# A nanobody interface with a bacterial universal stress protein

The starting design was a 113-residue nanobody that sat with its CDR2 against the strands of its target, a bacterial universal stress protein. All structures and effects described here were computed, and none came from measurement.

Target sequence: MYKTILVPVDILEEDLTNKAIDSALKIARETGAKLHFLHVLPISSAIINAYALGYMEIKDKATIKAEHNLKVLVDSIDLPIDHISYSIAFGSPRDEITATANEIDADLIVIGSRRPNITTHLLGSNSSGVVRYAKTSVLVVR

Starting design: DVQLQASGGGSVQAGGSLRLSCVASQNLSIFSKVGWYRQVPGSQRERVALIINRAIFYAGSVEGRFTISRDNAKNSIYLQMNNLKPEDSAVYYCRAAGIGDYWGQGTQVTVSS

Predicted complex (target, then binder):
């Protein structure tokens, strides 16, 4: 059914990430799909954006923590190692989620709502922007 | 500043094979993403093969025929292309990304009928 699932996560936030992750894991186990976890950092928290010096790696605290937490998450998942990946992007979540989905040919995006009782997440923020502009099926997990 | 040097293109008959190489000027291991893309004049660059961490993603049109690999000890990214078809003719560009986003200069692949 699904072959490649993109899971945007706020890996620095503990609360809502688990619901989307749990849903994506269940689907991946049932379908054999690959999972890709994406964390998007604001461009202002990344010194090295776009045309940064390639061999001069400059990492701030948020980037280091996000990389560590993503690796811990991925290492904890009982799926084949060639079926799990992660990346960090710098920019706006809507744009970077869409770009990553295109890059990996995702056929499902599983995205969580940080504030289930706040409709702005669905209509005018990250998740609603993804739903509006994605060419891929989107599952919003509350 | 990272430079990628692509090579290994050339002319080959349909059904033939080519192996593309891309050498990075810096330590390749810092890049979580490495890949090959191709472009026919007048079209957008399309993903052919991409490694992110330990997972590999192929374009449907090349799956089963092309194999991407990386060798961090040699700072190199490879694309083994088997059973080549005329529609595989393009300029092939290697990419290293994850932190920064760097592209090679391209290498021409031409497949004749």
């Amino acid at each position: 059914m699904y072959k490649t699932i993109l899971v945007p996560v706020d890996i620095l936030e503990e609360d809502l990430t688990n619901k989307a992750i749990d849903s994506a894991l269940k689907i991946a186990r049932e379908t054999g799909a690959k999972l890709h976890f994406l964390h998007v950092l604001p461009i202002s928290s990344a010194i090295i954006n776009a045309y940064a010096l390639g061999y001069m790696e400059i990492k701030d605290k948020a980037t280091i923590k996000a990389e560590h937490n993503l690796k811990v998450l991925v290492d904890s998942i009982d799926l084949p190692i060639d079926h799990i990946s992660y990346s960090i992007a710098f920019g706006s979540p809507r744009d970077e989620i869409t770009a990553t989905a295109n890059e990996i040919d995702a056929d499902l995006i599983v995205i969580g709502s940080r504030r289930p009782n706040i409709t702005t997440h669905l209509l005018g923020s990250n998740s609603s922007g993804v739903v509006r502009y994605a060419k891929t099926s989107v599952l919003v997990v509350r | 500043d990272v430079q990628l040097q692509a090579s290994g293109g050339g002319s080959v008959q349909a059904g033939g094979s080519l192996r593309l190489s891309c050498v990075a000027s810096q330590n390749l291991s810092i890049f979580s993403k490495v890949g090959w893309y191709r472009q026919v004049p007048g079209s957008q660059r399309e993903r052919v093969a991409l490694i992110i961490n330990r997972a590999i993603f192929y374009a449907g049109s090349v799956e089963g025929r092309f194999t991407i690999s990386r060798d961090n000890a040699k700072n190199s990214i490879y694309l083994q292309m088997n059973n080549l078809k005329p529609e595989d003719s393009a300029v092939y560009y290697c990419r290293a990304a994850g932190i920064g986003d760097y592209w090679g200069q391209g290498t021409q692949v031409t497949v004749s009928s």

Numbering is sequential along each chain, with no antibody scheme, and residues are the binder's unless assigned to the target. In CDR2, N53 and I56 formed hydrogen bonds with the target's strands, while I52 and F57 supplied nonpolar contacts. Nearby, K33 and R95 made salt bridges to target E103, and framework R47 bonded to that glutamate's backbone and paired with target D105. This nanobody was the first working design.

## 1. N53L

N53 lay against target S85 and Y86 and hydrogen-bonded to the latter's backbone. Leucine brought a large predicted loss, and the variant could not be placed reliably. Leucine is similar in size to asparagine but lacks its amide, so the missing hydrogen bond was a likely cause.

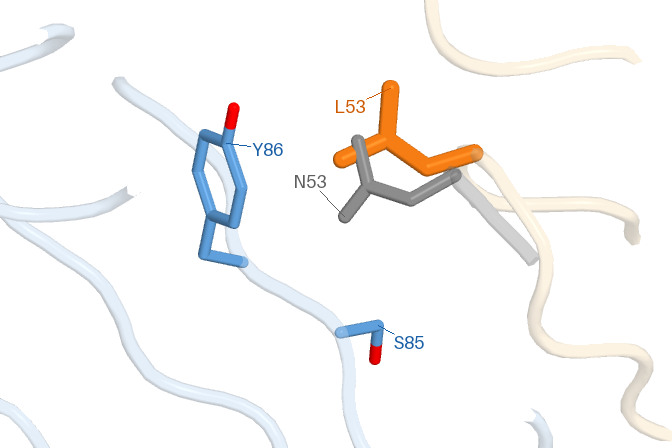
N53L beside target S85 and Y86, with the old side chain gray, the new one orange and target residues blue. These views use one predicted model apiece and draw its polar contacts as dashes; the text follows the consensus of the predictions, so the two can differ.

## 2. I56R

I56, in CDR2, bonded through its backbone to target K34. Predicted binding was essentially unchanged, and isoleucine was retained. Arginine kept the same bond, suggesting that the main chain mattered more here than the side chain.

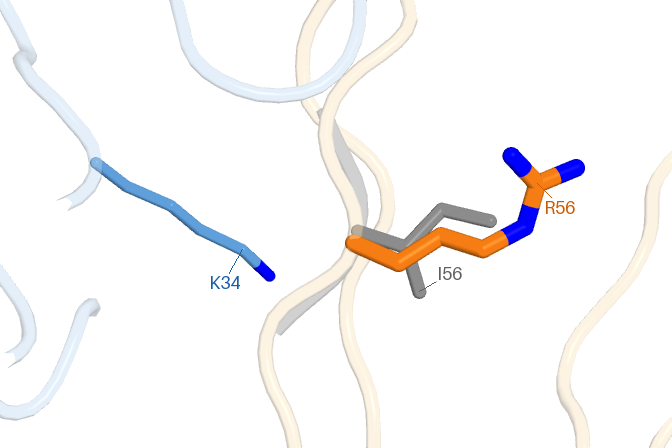
I56R with target K34.

## 3. L50Q

L50 of CDR2 rested against E103 in a target helix. The glutamine variant scored far below the working design and had no dependable binding geometry. A polar amide may have been a poor substitute for leucine against the glutamate's aliphatic stem.

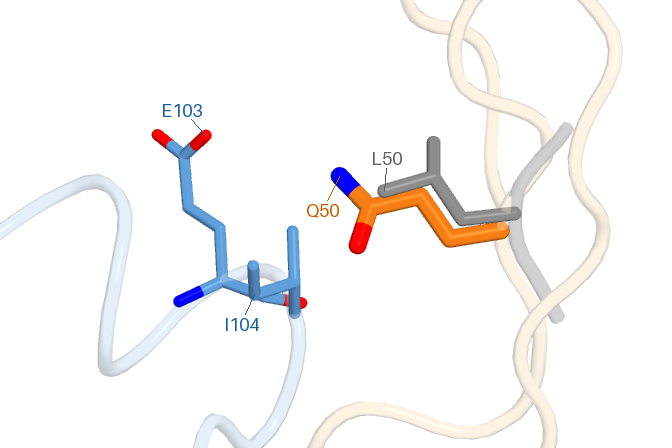
L50Q beside target E103 and I104.

## 4. F57L and Y102V

The F57 ring covered target T4 and I104, whereas Y102 in CDR3 only grazed target G54. Together, the mutations were predicted to destabilize the complex severely, and its arrangement became uncertain. Both replaced a ring with a smaller aliphatic group, and this variant alone could not separate their effects.

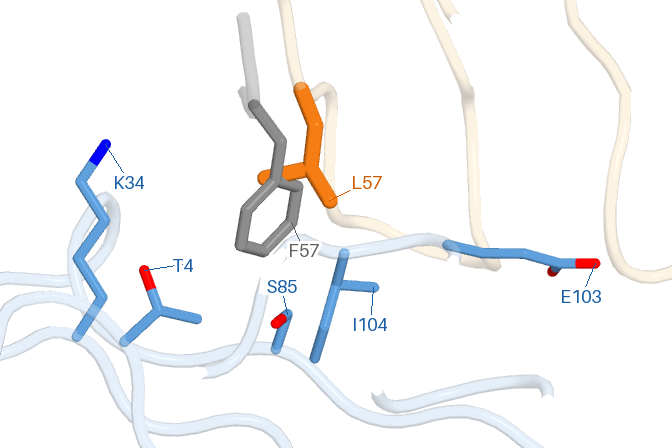
F57L among target T4, K34, S85, E103 and I104.

## 5. N53Y, A55T and Y102D

N53 bonded to the backbone of target Y86, its CDR2 neighbour A55 brushed target D82, I84 and S85, and Y102 skimmed target G54. Predicted binding was reduced.

In a shifted pose, Y53 contacted target Y86, S87 and I88 and traded the backbone bond for one to target E67. T55 met target S85, I52 lost that contact, and D102 had no consistent partner. Accommodating the bulky tyrosine may have displaced CDR2, although any of the mutations could have contributed.

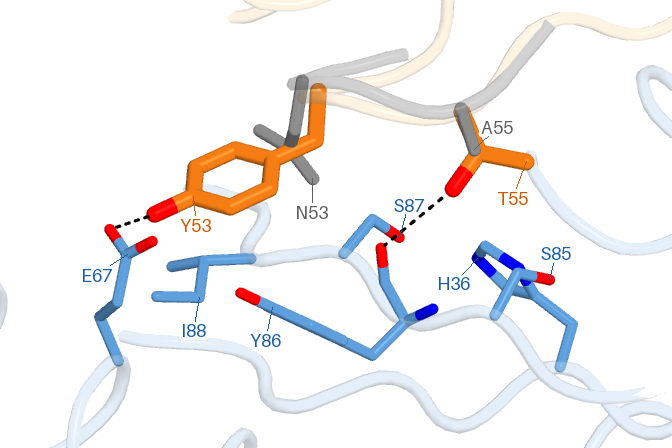
N53Y and A55T with target H36, E67, S85, Y86, S87 and I88, the old binder overlaid on the new pose.

## 6. F31Y

F31 in CDR1 had no persistent contact with the target. Tyrosine was predicted to be roughly neutral and was not adopted. It found no partner either, so its added hydroxyl probably had little to act on.

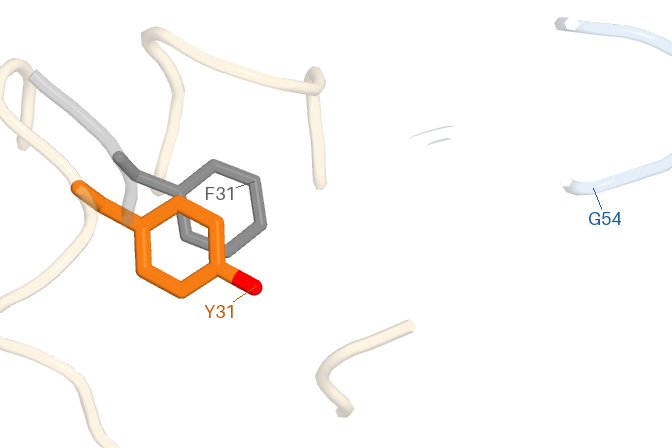
F31Y with target G54.

## 7. F57L

This variant changed only F57, the CDR2 ring lying on target T4 and I104. Predicted binding was sharply reduced, with no trustworthy pose. F57L was therefore sufficient for a large loss without Y102V, plausibly because leucine could not reproduce the ring's broad, flat surface.

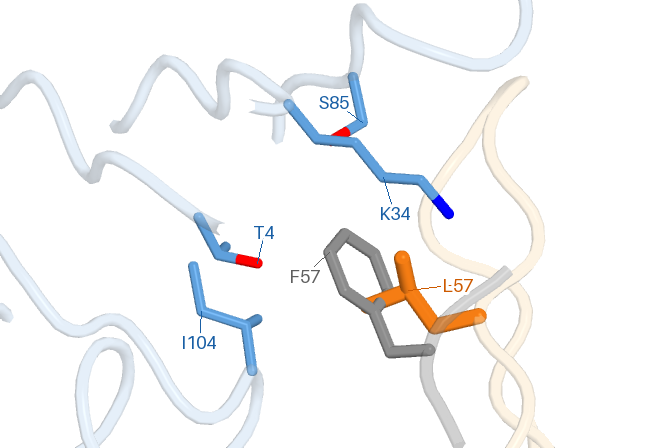
F57L with target T4, K34, S85 and I104.

## 8. A55R and I99K

A55 made glancing contact with target D82, I84 and S85, as did I99 in CDR3 with target E57. The variant scored about level with the working design and was set aside.

R55 hydrogen-bonded to target T4, S85 and the L35 backbone, while K99 merely brushed target T63 and E67. The pose moved, and R47 gained a bond to the backbone of target N102. However, I52 left target S85, F57 left target T4, and I56 lost its bond to target K34. The new interactions apparently just offset those they displaced.

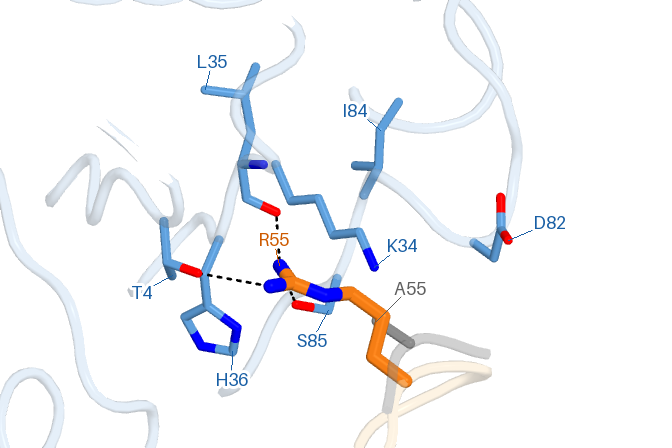
A55R among target T4, K34, L35, H36, D82, I84 and S85.

## 9. I99H

I99 only just reached E57 in a target loop. Histidine improved predicted binding, and this variant became the working design. H99 itself held no steady contact, although F57 now also met target K34. A more polar residue may have suited the position, but the contacts did not clearly explain the gain.

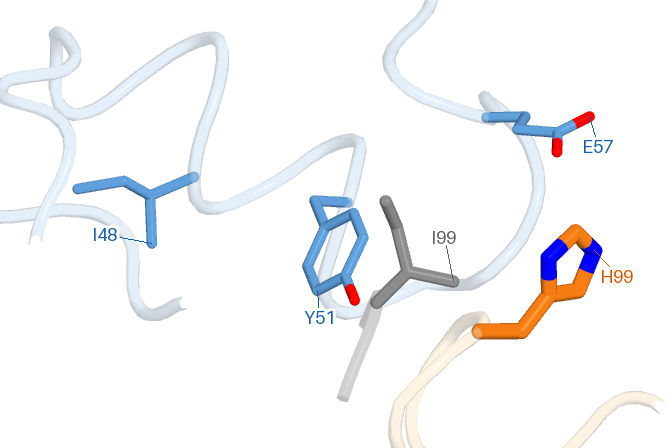
I99H with target I48, Y51 and E57.

## 10. I52L and R95G

I52 in CDR2 sat against target H36 and S85, and R95 in CDR3 formed a salt bridge with target E103. The pair was predicted to be strongly deleterious, leaving no reliable pose. Glycine necessarily removed the salt bridge, a plausible cause, though the altered branching at position 52 could also have mattered.

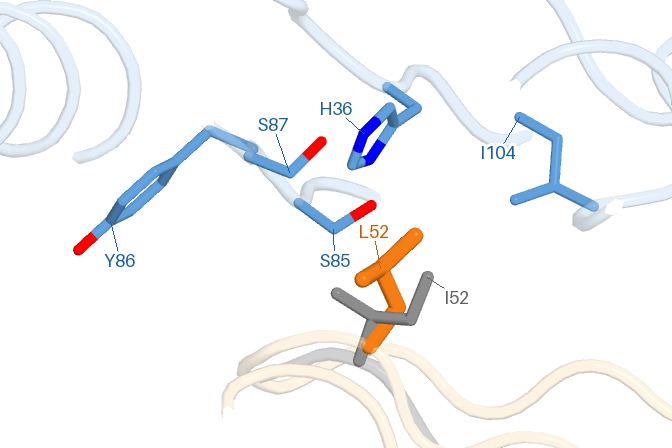
I52L with target H36, S85, Y86, S87 and I104.

## 11. L50I and A55P

Within CDR2, L50 leaned on target E103, and A55 lightly touched target D82, I84 and S85. The result was a predicted loss. Yet I50 kept its partner, and P55 fitted against target residues D82 to S85. The contacts thus gave no explanation; proline's rigidity or isoleucine's β-branching may have imposed strain.

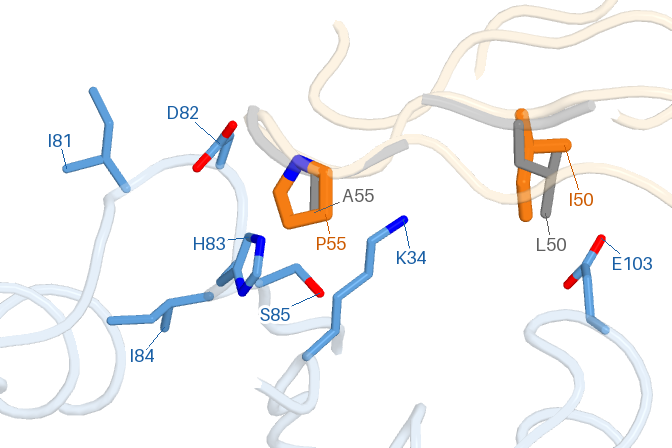
A55P and L50I with target K34, I81 to S85, and E103.

## 12. R54K and F57Y

R54 in CDR2 contacted I81 in a target loop, while F57 spanned target T4, K34 and I104. The variant scored above the working design, and both mutations were carried forward. K54 still met target I81, and Y57 preserved the ring contacts while adding a hydrogen bond to target S85. The hydroxyl was a plausible source of the gain, but neither mutation was tested alone.

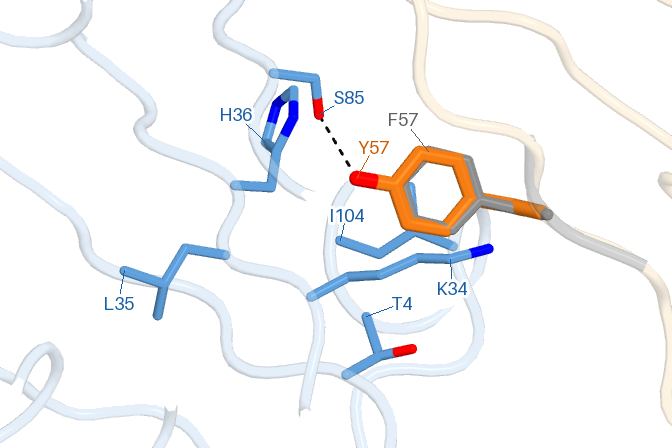
F57Y among target T4, K34, L35, H36, S85 and I104.

## 13. N53Q, G100T and Y102F

N53 touched target S85 and bonded to the backbone of target Y86; in CDR3, neither G100 nor Y102 now engaged the target consistently. The combination was predicted to stabilize the complex and became the working design.

Q53, still an amide, preserved the backbone bond. T100 lay against target Y51 and bonded to the backbone of target Y55, while F102 settled onto target G54 and M56. I30 and F31 also reached target M56, and the H99 backbone bonded to target Y51. Closer engagement of this largely nonpolar stretch probably helped, although no single mutation could be credited.

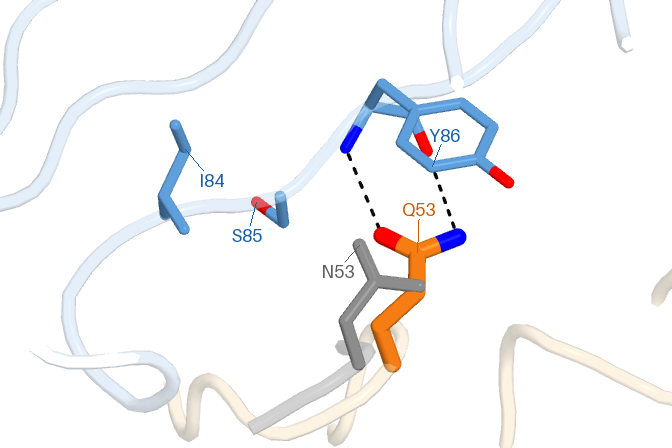
N53Q beside target I84, S85 and Y86.

## 14. Y57E and H99L

Y57 covered target T4, K34 and I104 and bonded to target S85. H99 by now nestled among target E57, I58, T63 and F90, with hydrogen bonds to target Y51, E67 and the I58 backbone. A large predicted loss followed, and no pose was well supported. Glutamate put a charge in place of a ring, and leucine could form no side-chain hydrogen bonds; either might have been responsible.

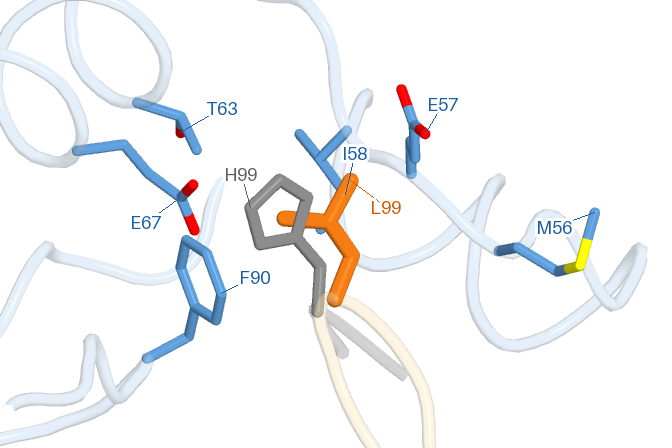
H99L overlaid on the earlier design's pose, with target M56, E57, I58, T63, E67 and F90.

## 15. F31L, I56L and Y57I

F31 touched target M56, the I56 backbone bonded to target K34, and Y57 bridged target T4, K34, S85 and I104. Predicted binding was greatly reduced, and the binder's placement was unresolved. Given the result for F57L, losing the ring at position 57 was the leading suspect, though it was not isolated here.

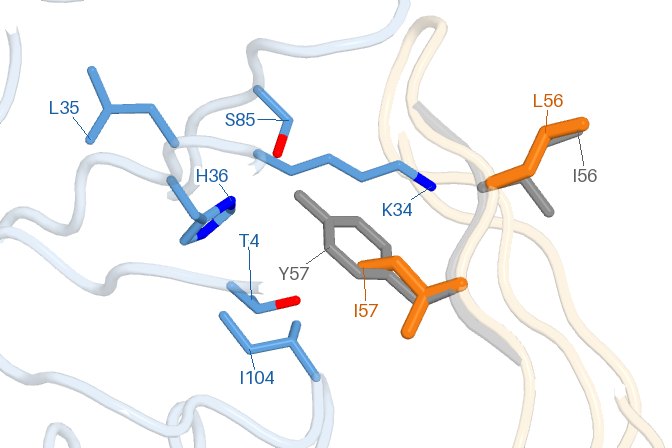
Y57I and I56L overlaid on the earlier design's pose, with target T4, K34, L35, H36, S85 and I104.

## 16. Y57W, Y58M and F102S

Y57 engaged target T4, K34, S85 and I104, adjacent Y58 had no lasting contact, and F102 lay on target G54 and M56. This variant scored far below the working design and yielded no credible pose. Tryptophan may have been too large, or serine too small and polar for the methionine contact; an effect of Y58M could not be excluded.

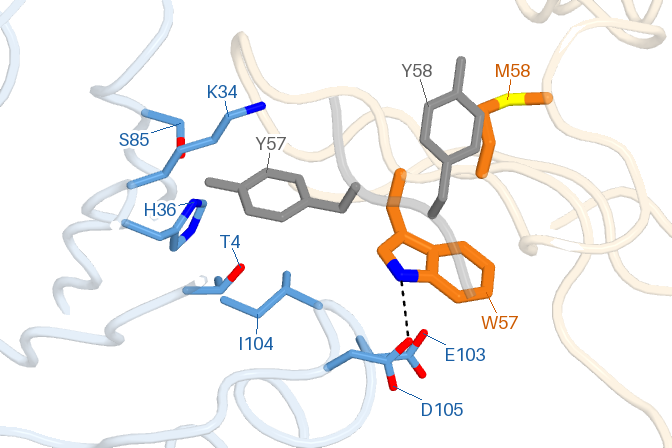
Y57W and Y58M with target T4, K34, H36, S85 and E103 to D105.

## 17. Y57V, Y58R and F102D

The same positions changed again: Y57 between the target's strands and its I104, the unengaged Y58, and F102 on target G54 and M56. The mutations were predicted to be highly deleterious, and the complex could not be modelled with confidence. Valine lacked both ring and hydroxyl, and aspartate brought charge to a nonpolar contact, so several penalties may have combined.

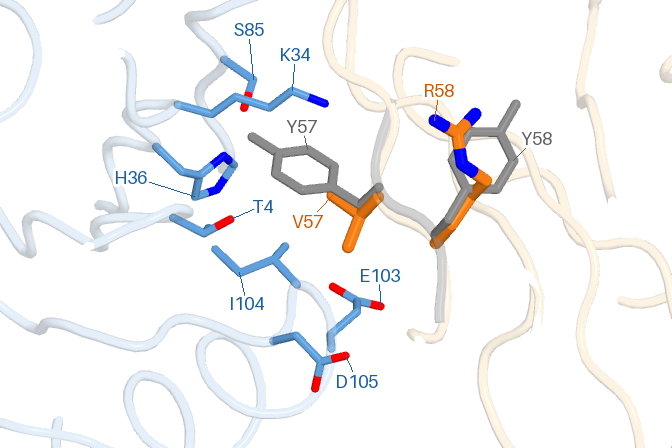
Y57V and Y58R overlaid on the earlier design's pose, with target T4, K34, H36, S85 and E103 to D105.

## The final design and the target's preferences

The best design was variant 13, carrying N53Q, R54K, F57Y, I99H, G100T and Y102F. It scored far above the starting design, and its interface was predicted with confidence.

Final sequence: DVQLQASGGGSVQAGGSLRLSCVASQNLSIFSKVGWYRQVPGSQRERVALIIQKAIYYAGSVEGRFTISRDNAKNSIYLQMNNLKPEDSAVYYCRAAGHTDFWGQGTQVTVSS

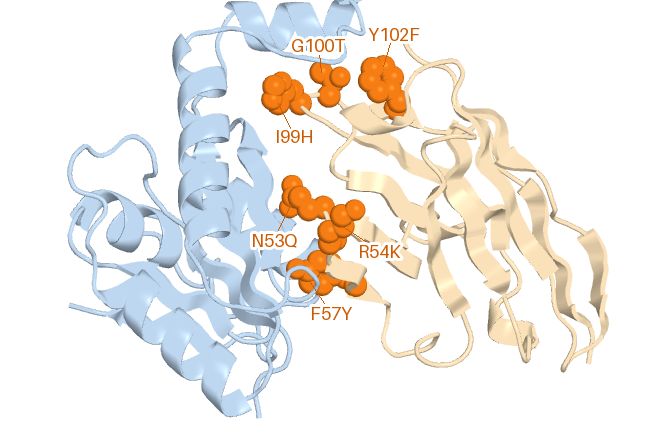
The final complex, with the target pale blue, the binder pale orange and side chains that differ from the start as orange spheres.

Along the target's strands, the predictions favored an amide at position 53, able to bond to the backbone of target Y86, and phenylalanine or tyrosine at 57, with tyrosine also reaching target S85. Around target E103, they favored keeping leucine at 50 beside the basic K33 and R95. In CDR3, they favored histidine at 99 and, as part of a combined change, threonine at 100 and phenylalanine at 102, which joined CDR1 against target M56.

The predictions argued against leucine at 53 or 57 and glutamine at 50. Less certainly, because the mutations came in groups, they disfavored other replacements of Y57, removal of R95, and small polar or acidic residues at 102. Additional CDR2 contacts brought no predicted gain when they came at the expense of established ones.